The target was the PEP-utilising enzyme mobile domain-containing protein from Roizmanbacteria bacterium.

Target sequence: MAIILKGTPASLGVATGKVKILHNPSEIHKVNKGDILVTEMTDPLYMHAIRKAGGIITNIGGVLCHAAIVAREFKIPCIVGTINATTVLKDEQLVSMDATKGEIQDG

Starting antibody Fv, numbered sequentially along each chain: VH: QVQLKESGPGLVAPSQSLSITCTVSGLSSSISVMNWVRQPPGKGLEWLGMILNTEAQLYNSTLKSRLSISKDNSKSQIFLKMNSLQTIDDARYYCVRVSVDDISHLYWGQGTLVTVSA VL: QAVVTQESALTTSPGETVTLTCRSSTGAKFRGSSANWVQEKPDHLFTGLIGATSSRLPGVPARFSGSLIGDKAALTITGAQTEDEAIYFCALDGPQGVVFGGGTKLTVL

All structures and binding outcomes here were predicted by computation, and none was measured.

The first variant carried heavy-chain V33S and N35H, and its predicted grip on the target loosened. Heavy-chain V33 had rested against target L64 and I69, whereas serine only grazed I69. The histidine made fuller contact with L64 than asparagine had, but heavy-chain I31 lost target E73 and heavy-chain I103 lost target D43. A hydroxyl may have suited this hydrophobic patch poorly, though either change could have been responsible. The starting design remained the parent, the design on which the next changes were made.

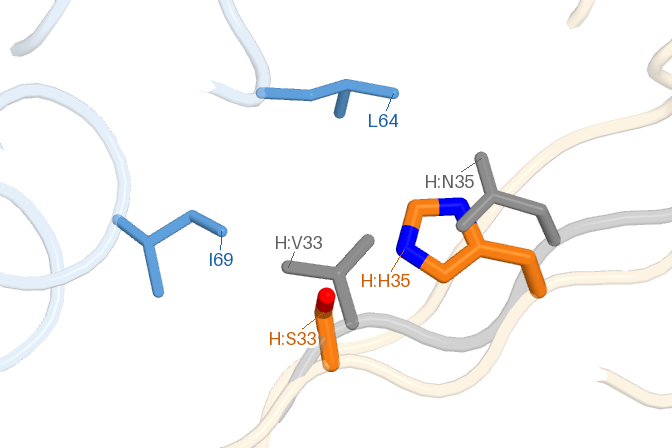
Heavy-chain V33S and N35H beside target L64 and I69, with old side chains in gray, new ones in orange and target residues in blue. Dashes in these pictures mark polar contacts in a single prediction; the description keeps to bonds found in a majority of the models.

With light-chain G32D and D93V in place, the binder was predicted to underperform the parent. Light-chain D93 had hydrogen-bonded to the backbone of target G62, V63, L64 and C65, which a valine side chain cannot do. The backbone bond from light-chain position 32 to target G61 also disappeared, and the binder shifted. New hydrogen bonds to target D43, G61 and H66 apparently did not compensate.

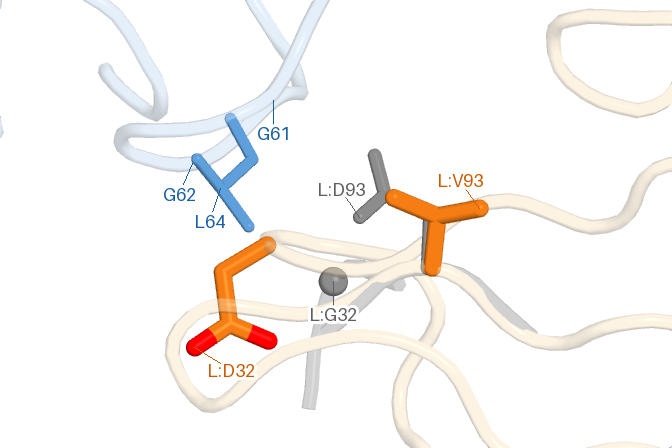
Light-chain D93V and G32D near target G61, G62 and L64, with the parent laid onto the variant's pose.

After light-chain S34A and D93N, the modelled interface was plausibly far less stable, and no reliable binding position emerged. Light-chain S34 had only brushed target G61, so D93N was the likelier cause. Asparagine has nearly the shape of aspartate but lacks its charge and one acceptor oxygen, suggesting that the backbone of the target loop favored a carboxylate.

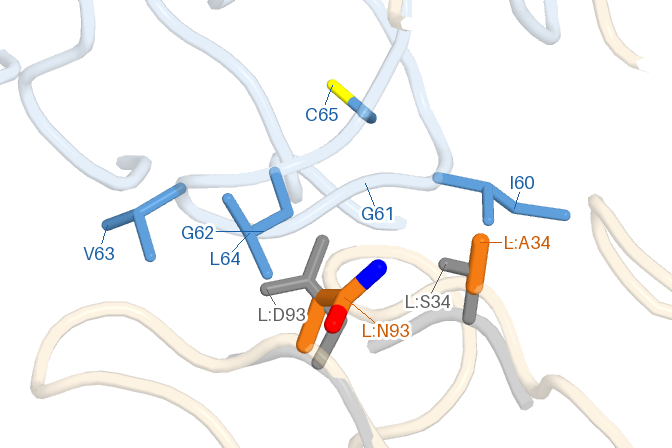
Light-chain D93N and S34A, laid onto the parent's pose beside target I60 through C65.

Heavy-chain N35W with light-chain R31M gave a large predicted regression from the parent. The original residues had lightly touched target L64 and I83, respectively. The variant could not be placed with confidence, so no new contacts explained the result. Position 35 usually lies near the junction of the two antibody domains, where tryptophan may have been hard to accommodate.

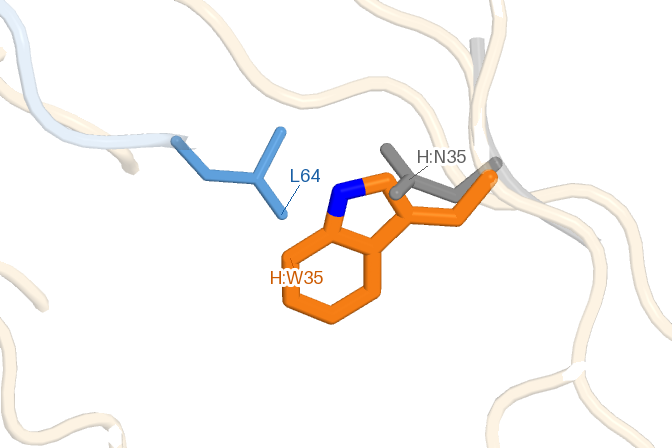
Heavy-chain N35W, laid onto the parent's pose beside target L64.

Heavy-chain L58H and light-chain R31T left the predicted grip about as it was. The histidine gave up leucine's contact with target V63 for a glancing one with R72, while the threonine, like arginine, only skimmed target I83. Heavy-chain V33 lost target L64, but new packing of heavy-chain N53 on target E73 and light-chain D93 on target V63 may have balanced the losses. The parent was kept.

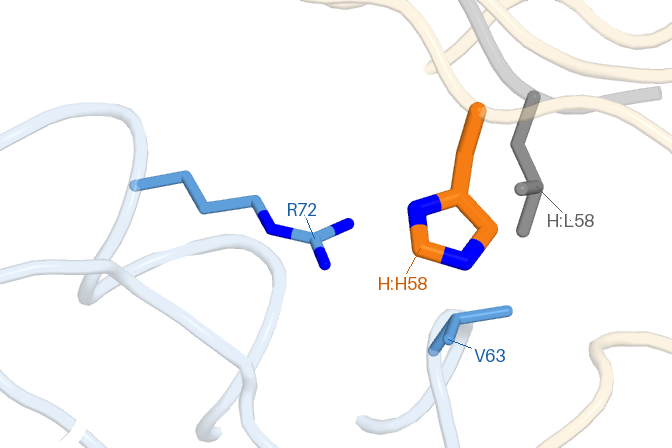
Heavy-chain L58H with target V63 and R72.

With heavy-chain I31W and light-chain D93V, the binder was predicted to fall far short of the parent, and its position on the target was uncertain. Heavy-chain I31 had lain against target E73 and F74, where tryptophan may have been too bulky. The removal of the light-chain aspartate, with its hydrogen bonds to the target loop, was also a likely cause.

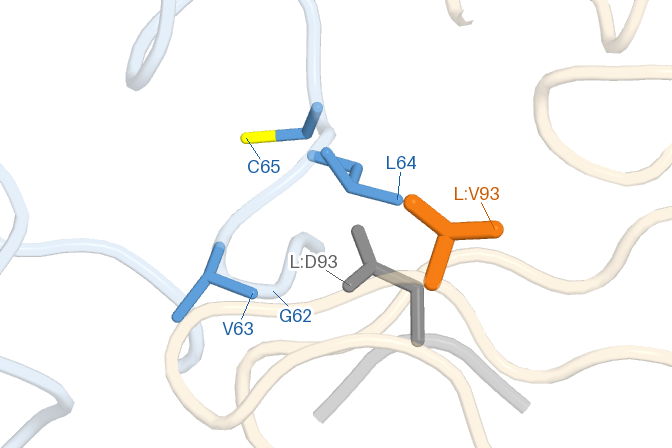
Light-chain D93V, laid onto the parent's pose beside target G62 through C65.

The modelled interface after heavy-chain I31M and light-chain D93V was plausibly much less stable. Methionine kept the contacts with target E73 and F74 and added V70, but valine made only faint contact with target L64. The binder moved, separating heavy-chain V33 from target L64 and heavy-chain L52 from target R72. Extra hydrophobic contact seemed a poor substitute for the directional hydrogen bonds of aspartate.

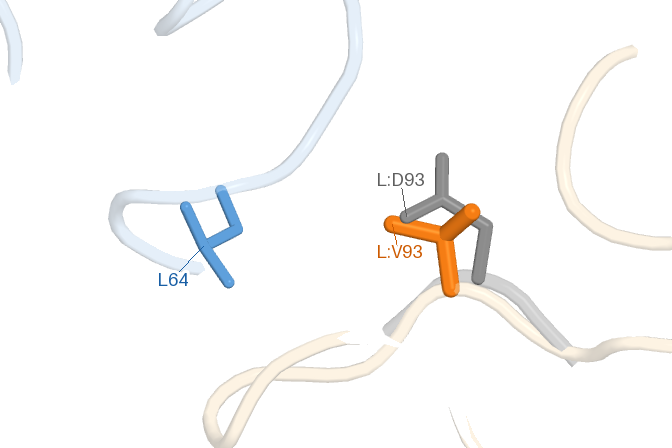
Light-chain D93V near target L64, with the parent laid onto the variant's pose.

Heavy-chain T54N with A56D gave a predicted improvement on the parent. Threonine had scarcely reached target E73, and alanine had had no steady partner. Heavy-chain N54 now hydrogen-bonded to the backbone of target R72, bonded to E73 through its own backbone and packed against E73. Heavy-chain D56 formed a salt bridge with target K75. Both changes plausibly helped by supplying polar partners at the charged end of a target helix, and this variant became the parent.

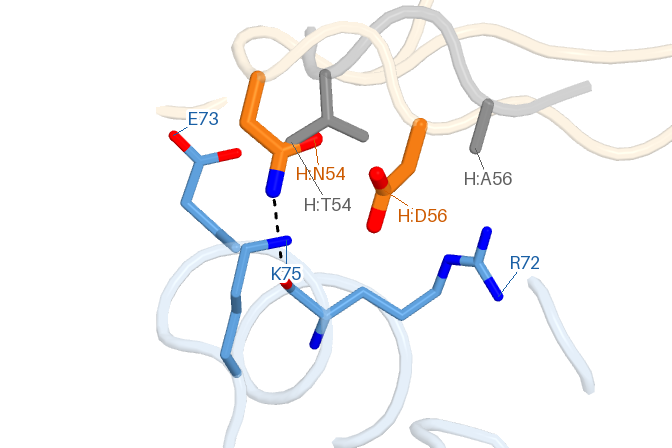
Heavy-chain T54N and A56D with target R72, E73 and K75.

The binder next received light-chain G32N and S34I, and its predicted grip tightened. Asparagine preserved glycine's backbone bond to target G61, while its side chain bonded to the backbone of G81 and lay against G81 and I83. Isoleucine packed against target I60 and G61, where serine had only brushed G61 and G62. The backbone bond between light-chain G94 and target V63, seen in the starting design, also returned. The larger side chains appeared to fill unused space beside the loop, and both were carried forward.

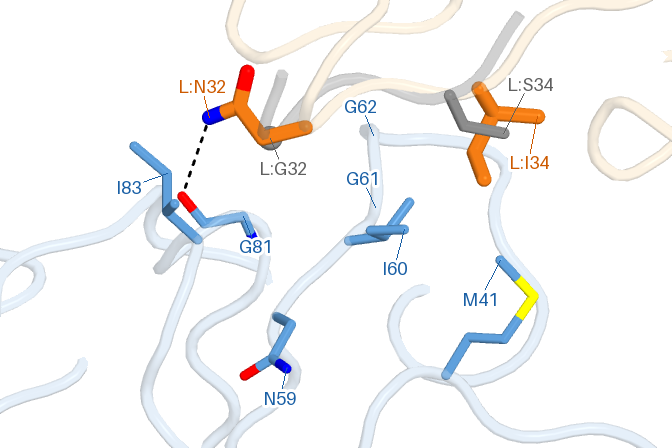
Light-chain G32N and S34I among target residues including I60, G61, G81 and I83.

With heavy-chain D101W and light-chain G94S in place, the binder was predicted to underperform this new parent. Tryptophan turned a slight contact with target P44 into packing on P44 and M47, and serine kept the backbone bond to target V63. However, heavy-chain I31 lost target V70, heavy-chain M50 lost target L64, and light-chain N32 lost its bond to target G81. A side chain next to light-chain D93 may have disturbed the fit, though the contacts did not single out either change.

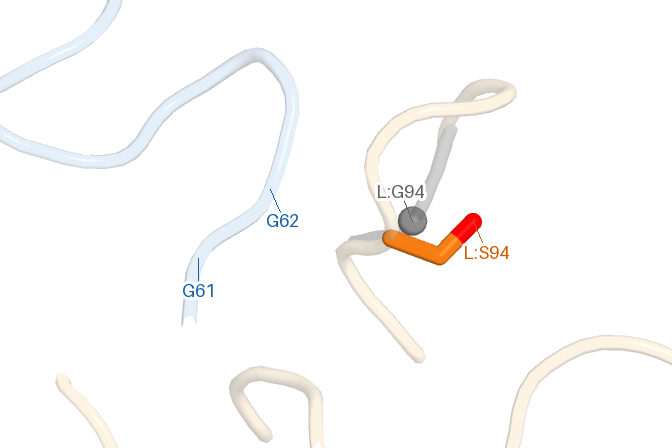
Light-chain G94S beside target G61 and G62.

After heavy-chain M50F and light-chain D93I, the computed interface was plausibly far less stable. Phenylalanine covered target V63 and L64 as methionine had. Isoleucine still touched L64 but could not make aspartate's bonds to the backbone of target V63, L64 and C65. Their loss was the most evident explanation, although heavy-chain I31 and N35 also lost packing.

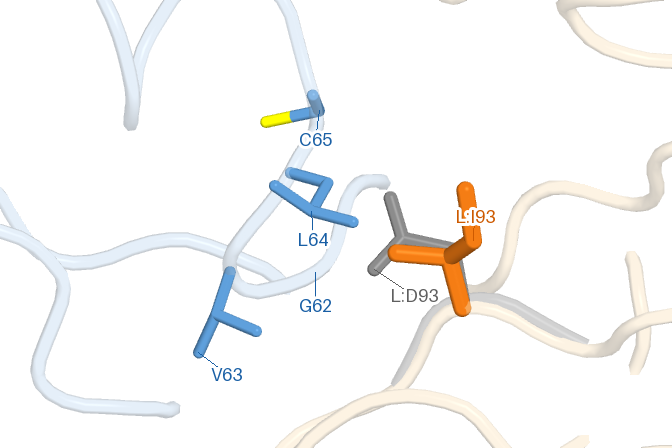
Light-chain D93I with target G62, V63, L64 and C65.

Heavy-chain V33L with D101A was a large predicted step back. Leucine kept target I69 but lost L64, and nearby heavy-chain I31 came away from target V70, E73 and F74. Alanine merely grazed target P44, as aspartate had. The longer side chain at position 33 may therefore have propped its loop away from the target helix.

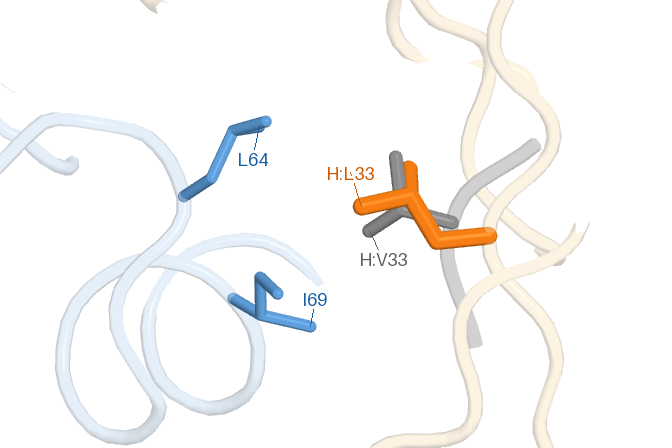
Heavy-chain V33L with target L64 and I69.

Heavy-chain I31V and light-chain P95N kept the predicted grip roughly unchanged. The shorter valine retained target E73 but no longer reached V70 or F74, and asparagine lay against target T8 just as proline had. The full reach of heavy-chain I31 thus seemed dispensable. Neither change was adopted.

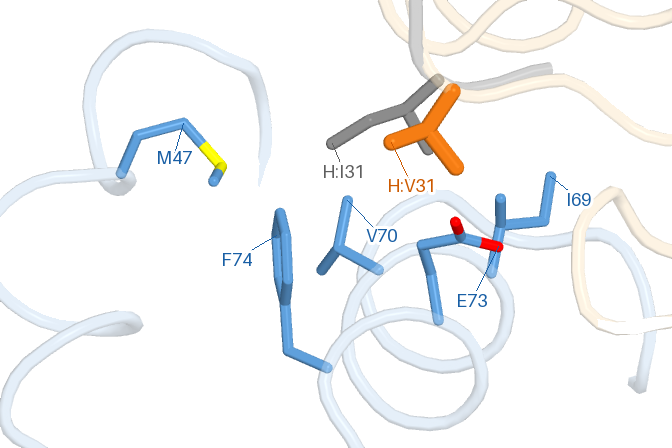
Heavy-chain I31V near target residues including V70, E73 and F74.

With light-chain D93L and G94T, the binder was predicted to perform far below the parent. Both positions lost their hydrogen bonds to the target backbone, leaving leucine against target L64 and threonine just within reach of it. The binder shifted, and heavy-chain V33 and N35 both lost L64. The light-chain bonds had probably helped align that target leucine with the heavy chain.

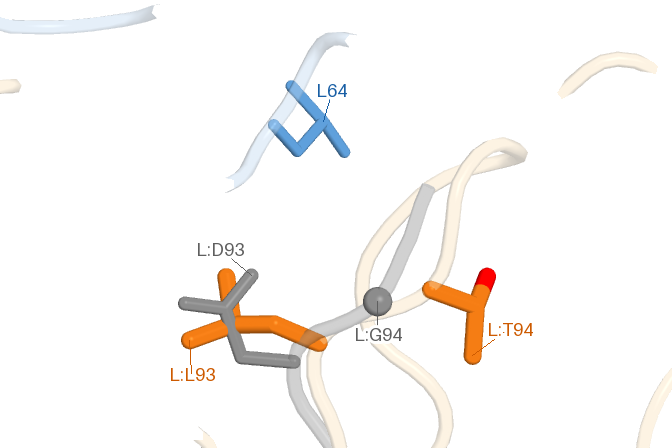
Light-chain D93L and G94T near target L64, with the parent laid onto the variant's pose.

The modelled interface after heavy-chain N35Y and light-chain S33Y was plausibly about as stable as before. Heavy-chain Y35 maintained the packing on target L64, so an aromatic ring could fit there. Light-chain Y33 replaced faint contacts with a hydrogen bond to target T8 and packing on G61 and G62. Light-chain N32 lost its bond to target G81, perhaps offsetting those gains, and the parent stayed.

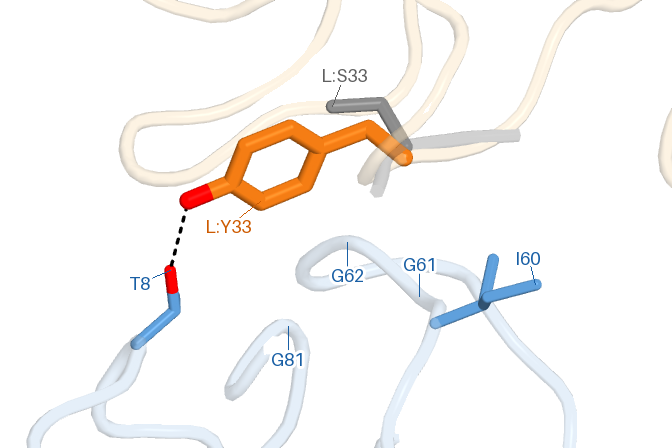
Light-chain S33Y with target T8, I60, G61, G62 and G81.

Heavy-chain V100I with light-chain R31N brought no clear change in predicted binding. Isoleucine kept target H66 and I69, reached V70 and made a backbone bond to H66, while light-chain position 31 remained peripheral. In exchange, heavy-chain N35 and M50 lost target L64 and V63, respectively, and light-chain N32 lost its bond to target G81. Gains and losses seemed to cancel, and the variant was set aside.

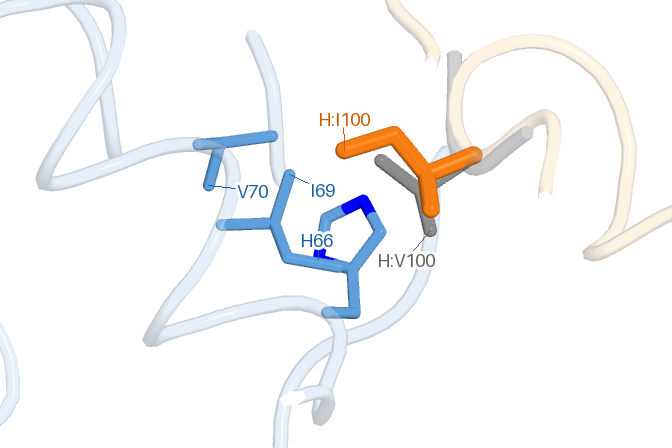
Heavy-chain V100I with target H66, I69 and V70.

The binder was altered by heavy-chain L58F and light-chain R31N, and its predicted grip loosened. Phenylalanine lay against target R72 instead of V63, while asparagine, like arginine, only skimmed target I60 and I83. The phenylalanine was the likelier cause, but the contacts did not show why, since the earlier histidine variant had also left V63 at no net cost.

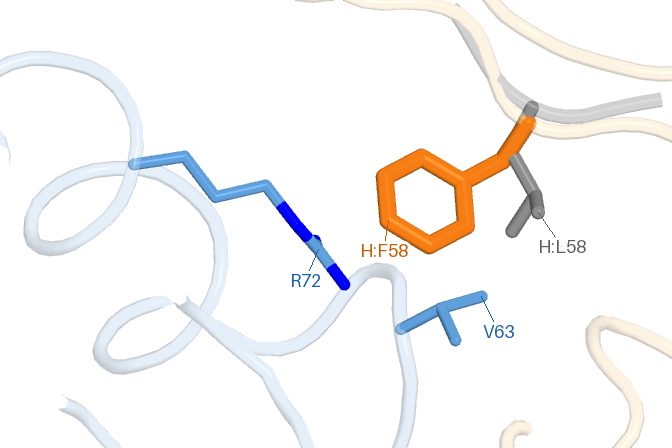
Heavy-chain L58F with target V63 and R72.

With heavy-chain V33A and light-chain Q96N in place, the binder was predicted to outperform the parent. Alanine kept target I69 and released L64, and neither residue at light-chain position 96 had a steady target contact. Heavy-chain M50 lost target V63, but heavy-chain N54 regained its backbone bond and packing with target E73. A smaller, still nonpolar residue at position 33 may have let the heavy chain settle against the helix, although an indirect effect of Q96N could not be excluded. Both changes were kept.

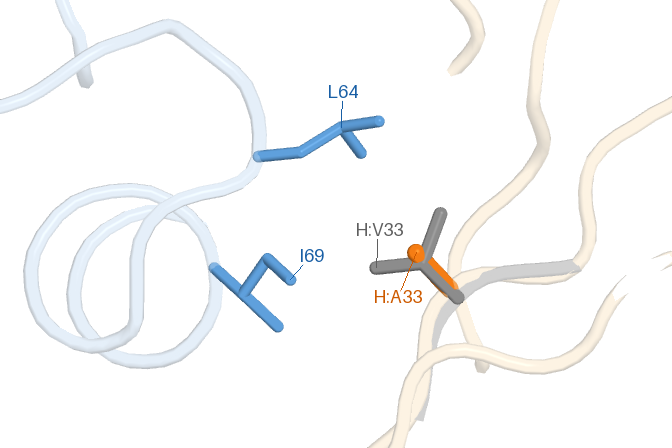
Heavy-chain V33A with target L64 and I69.

That variant was the best overall, with far better predicted binding than the starting design and a confidently modelled interface. It combined heavy-chain V33A, T54N and A56D with light-chain G32N, S34I and Q96N.

Final sequence: VH: QVQLKESGPGLVAPSQSLSITCTVSGLSSSISAMNWVRQPPGKGLEWLGMILNNEDQLYNSTLKSRLSISKDNSKSQIFLKMNSLQTIDDARYYCVRVSVDDISHLYWGQGTLVTVSA VL: QAVVTQESALTTSPGETVTLTCRSSTGAKFRNSIANWVQEKPDHLFTGLIGATSSRLPGVPARFSGSLIGDKAALTITGAQTEDEAIYFCALDGPNGVVFGGGTKLTVL

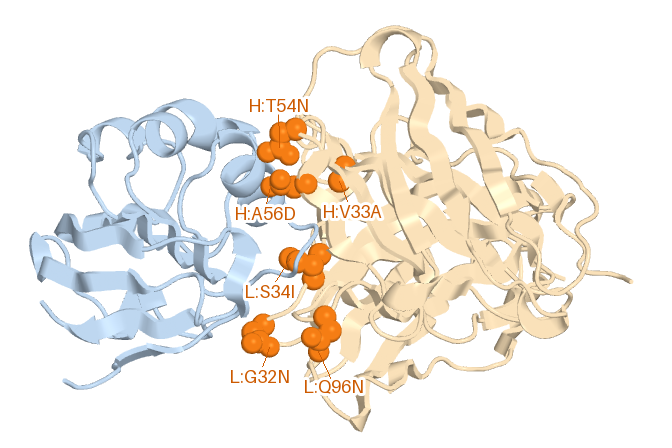
The whole final complex, with the target in pale blue, the binder in pale orange and side chains that differ from the start as orange spheres.

Above all, the predictions favored aspartate at light-chain 93, bonded to the target backbone from V63 to C65, with glycine beside it at 94. Heavy-chain N35 and M50 and light-chain V98 surrounded target L64. Along the target helix, the favored residues were a small nonpolar one at heavy-chain 33 and aliphatic ones at heavy-chain 31 and 100. Gains also came at the edges, from heavy-chain N54 and D56 as polar and acidic partners for target R72, E73 and K75, and from polar light-chain N32 and hydrophobic I34 against target I60, G61, G81 and I83.

The predictions disfavored every variant that replaced light-chain D93, even with asparagine. They also went against variants with serine or leucine at heavy-chain 33, tryptophan at heavy-chain 35, phenylalanine at heavy-chain 58, or serine or threonine at light-chain 94. Because changes came in pairs, these single-position preferences remained inferences. Added contacts tended to be favored only when the hydrogen bonds to the target's central loop stayed intact.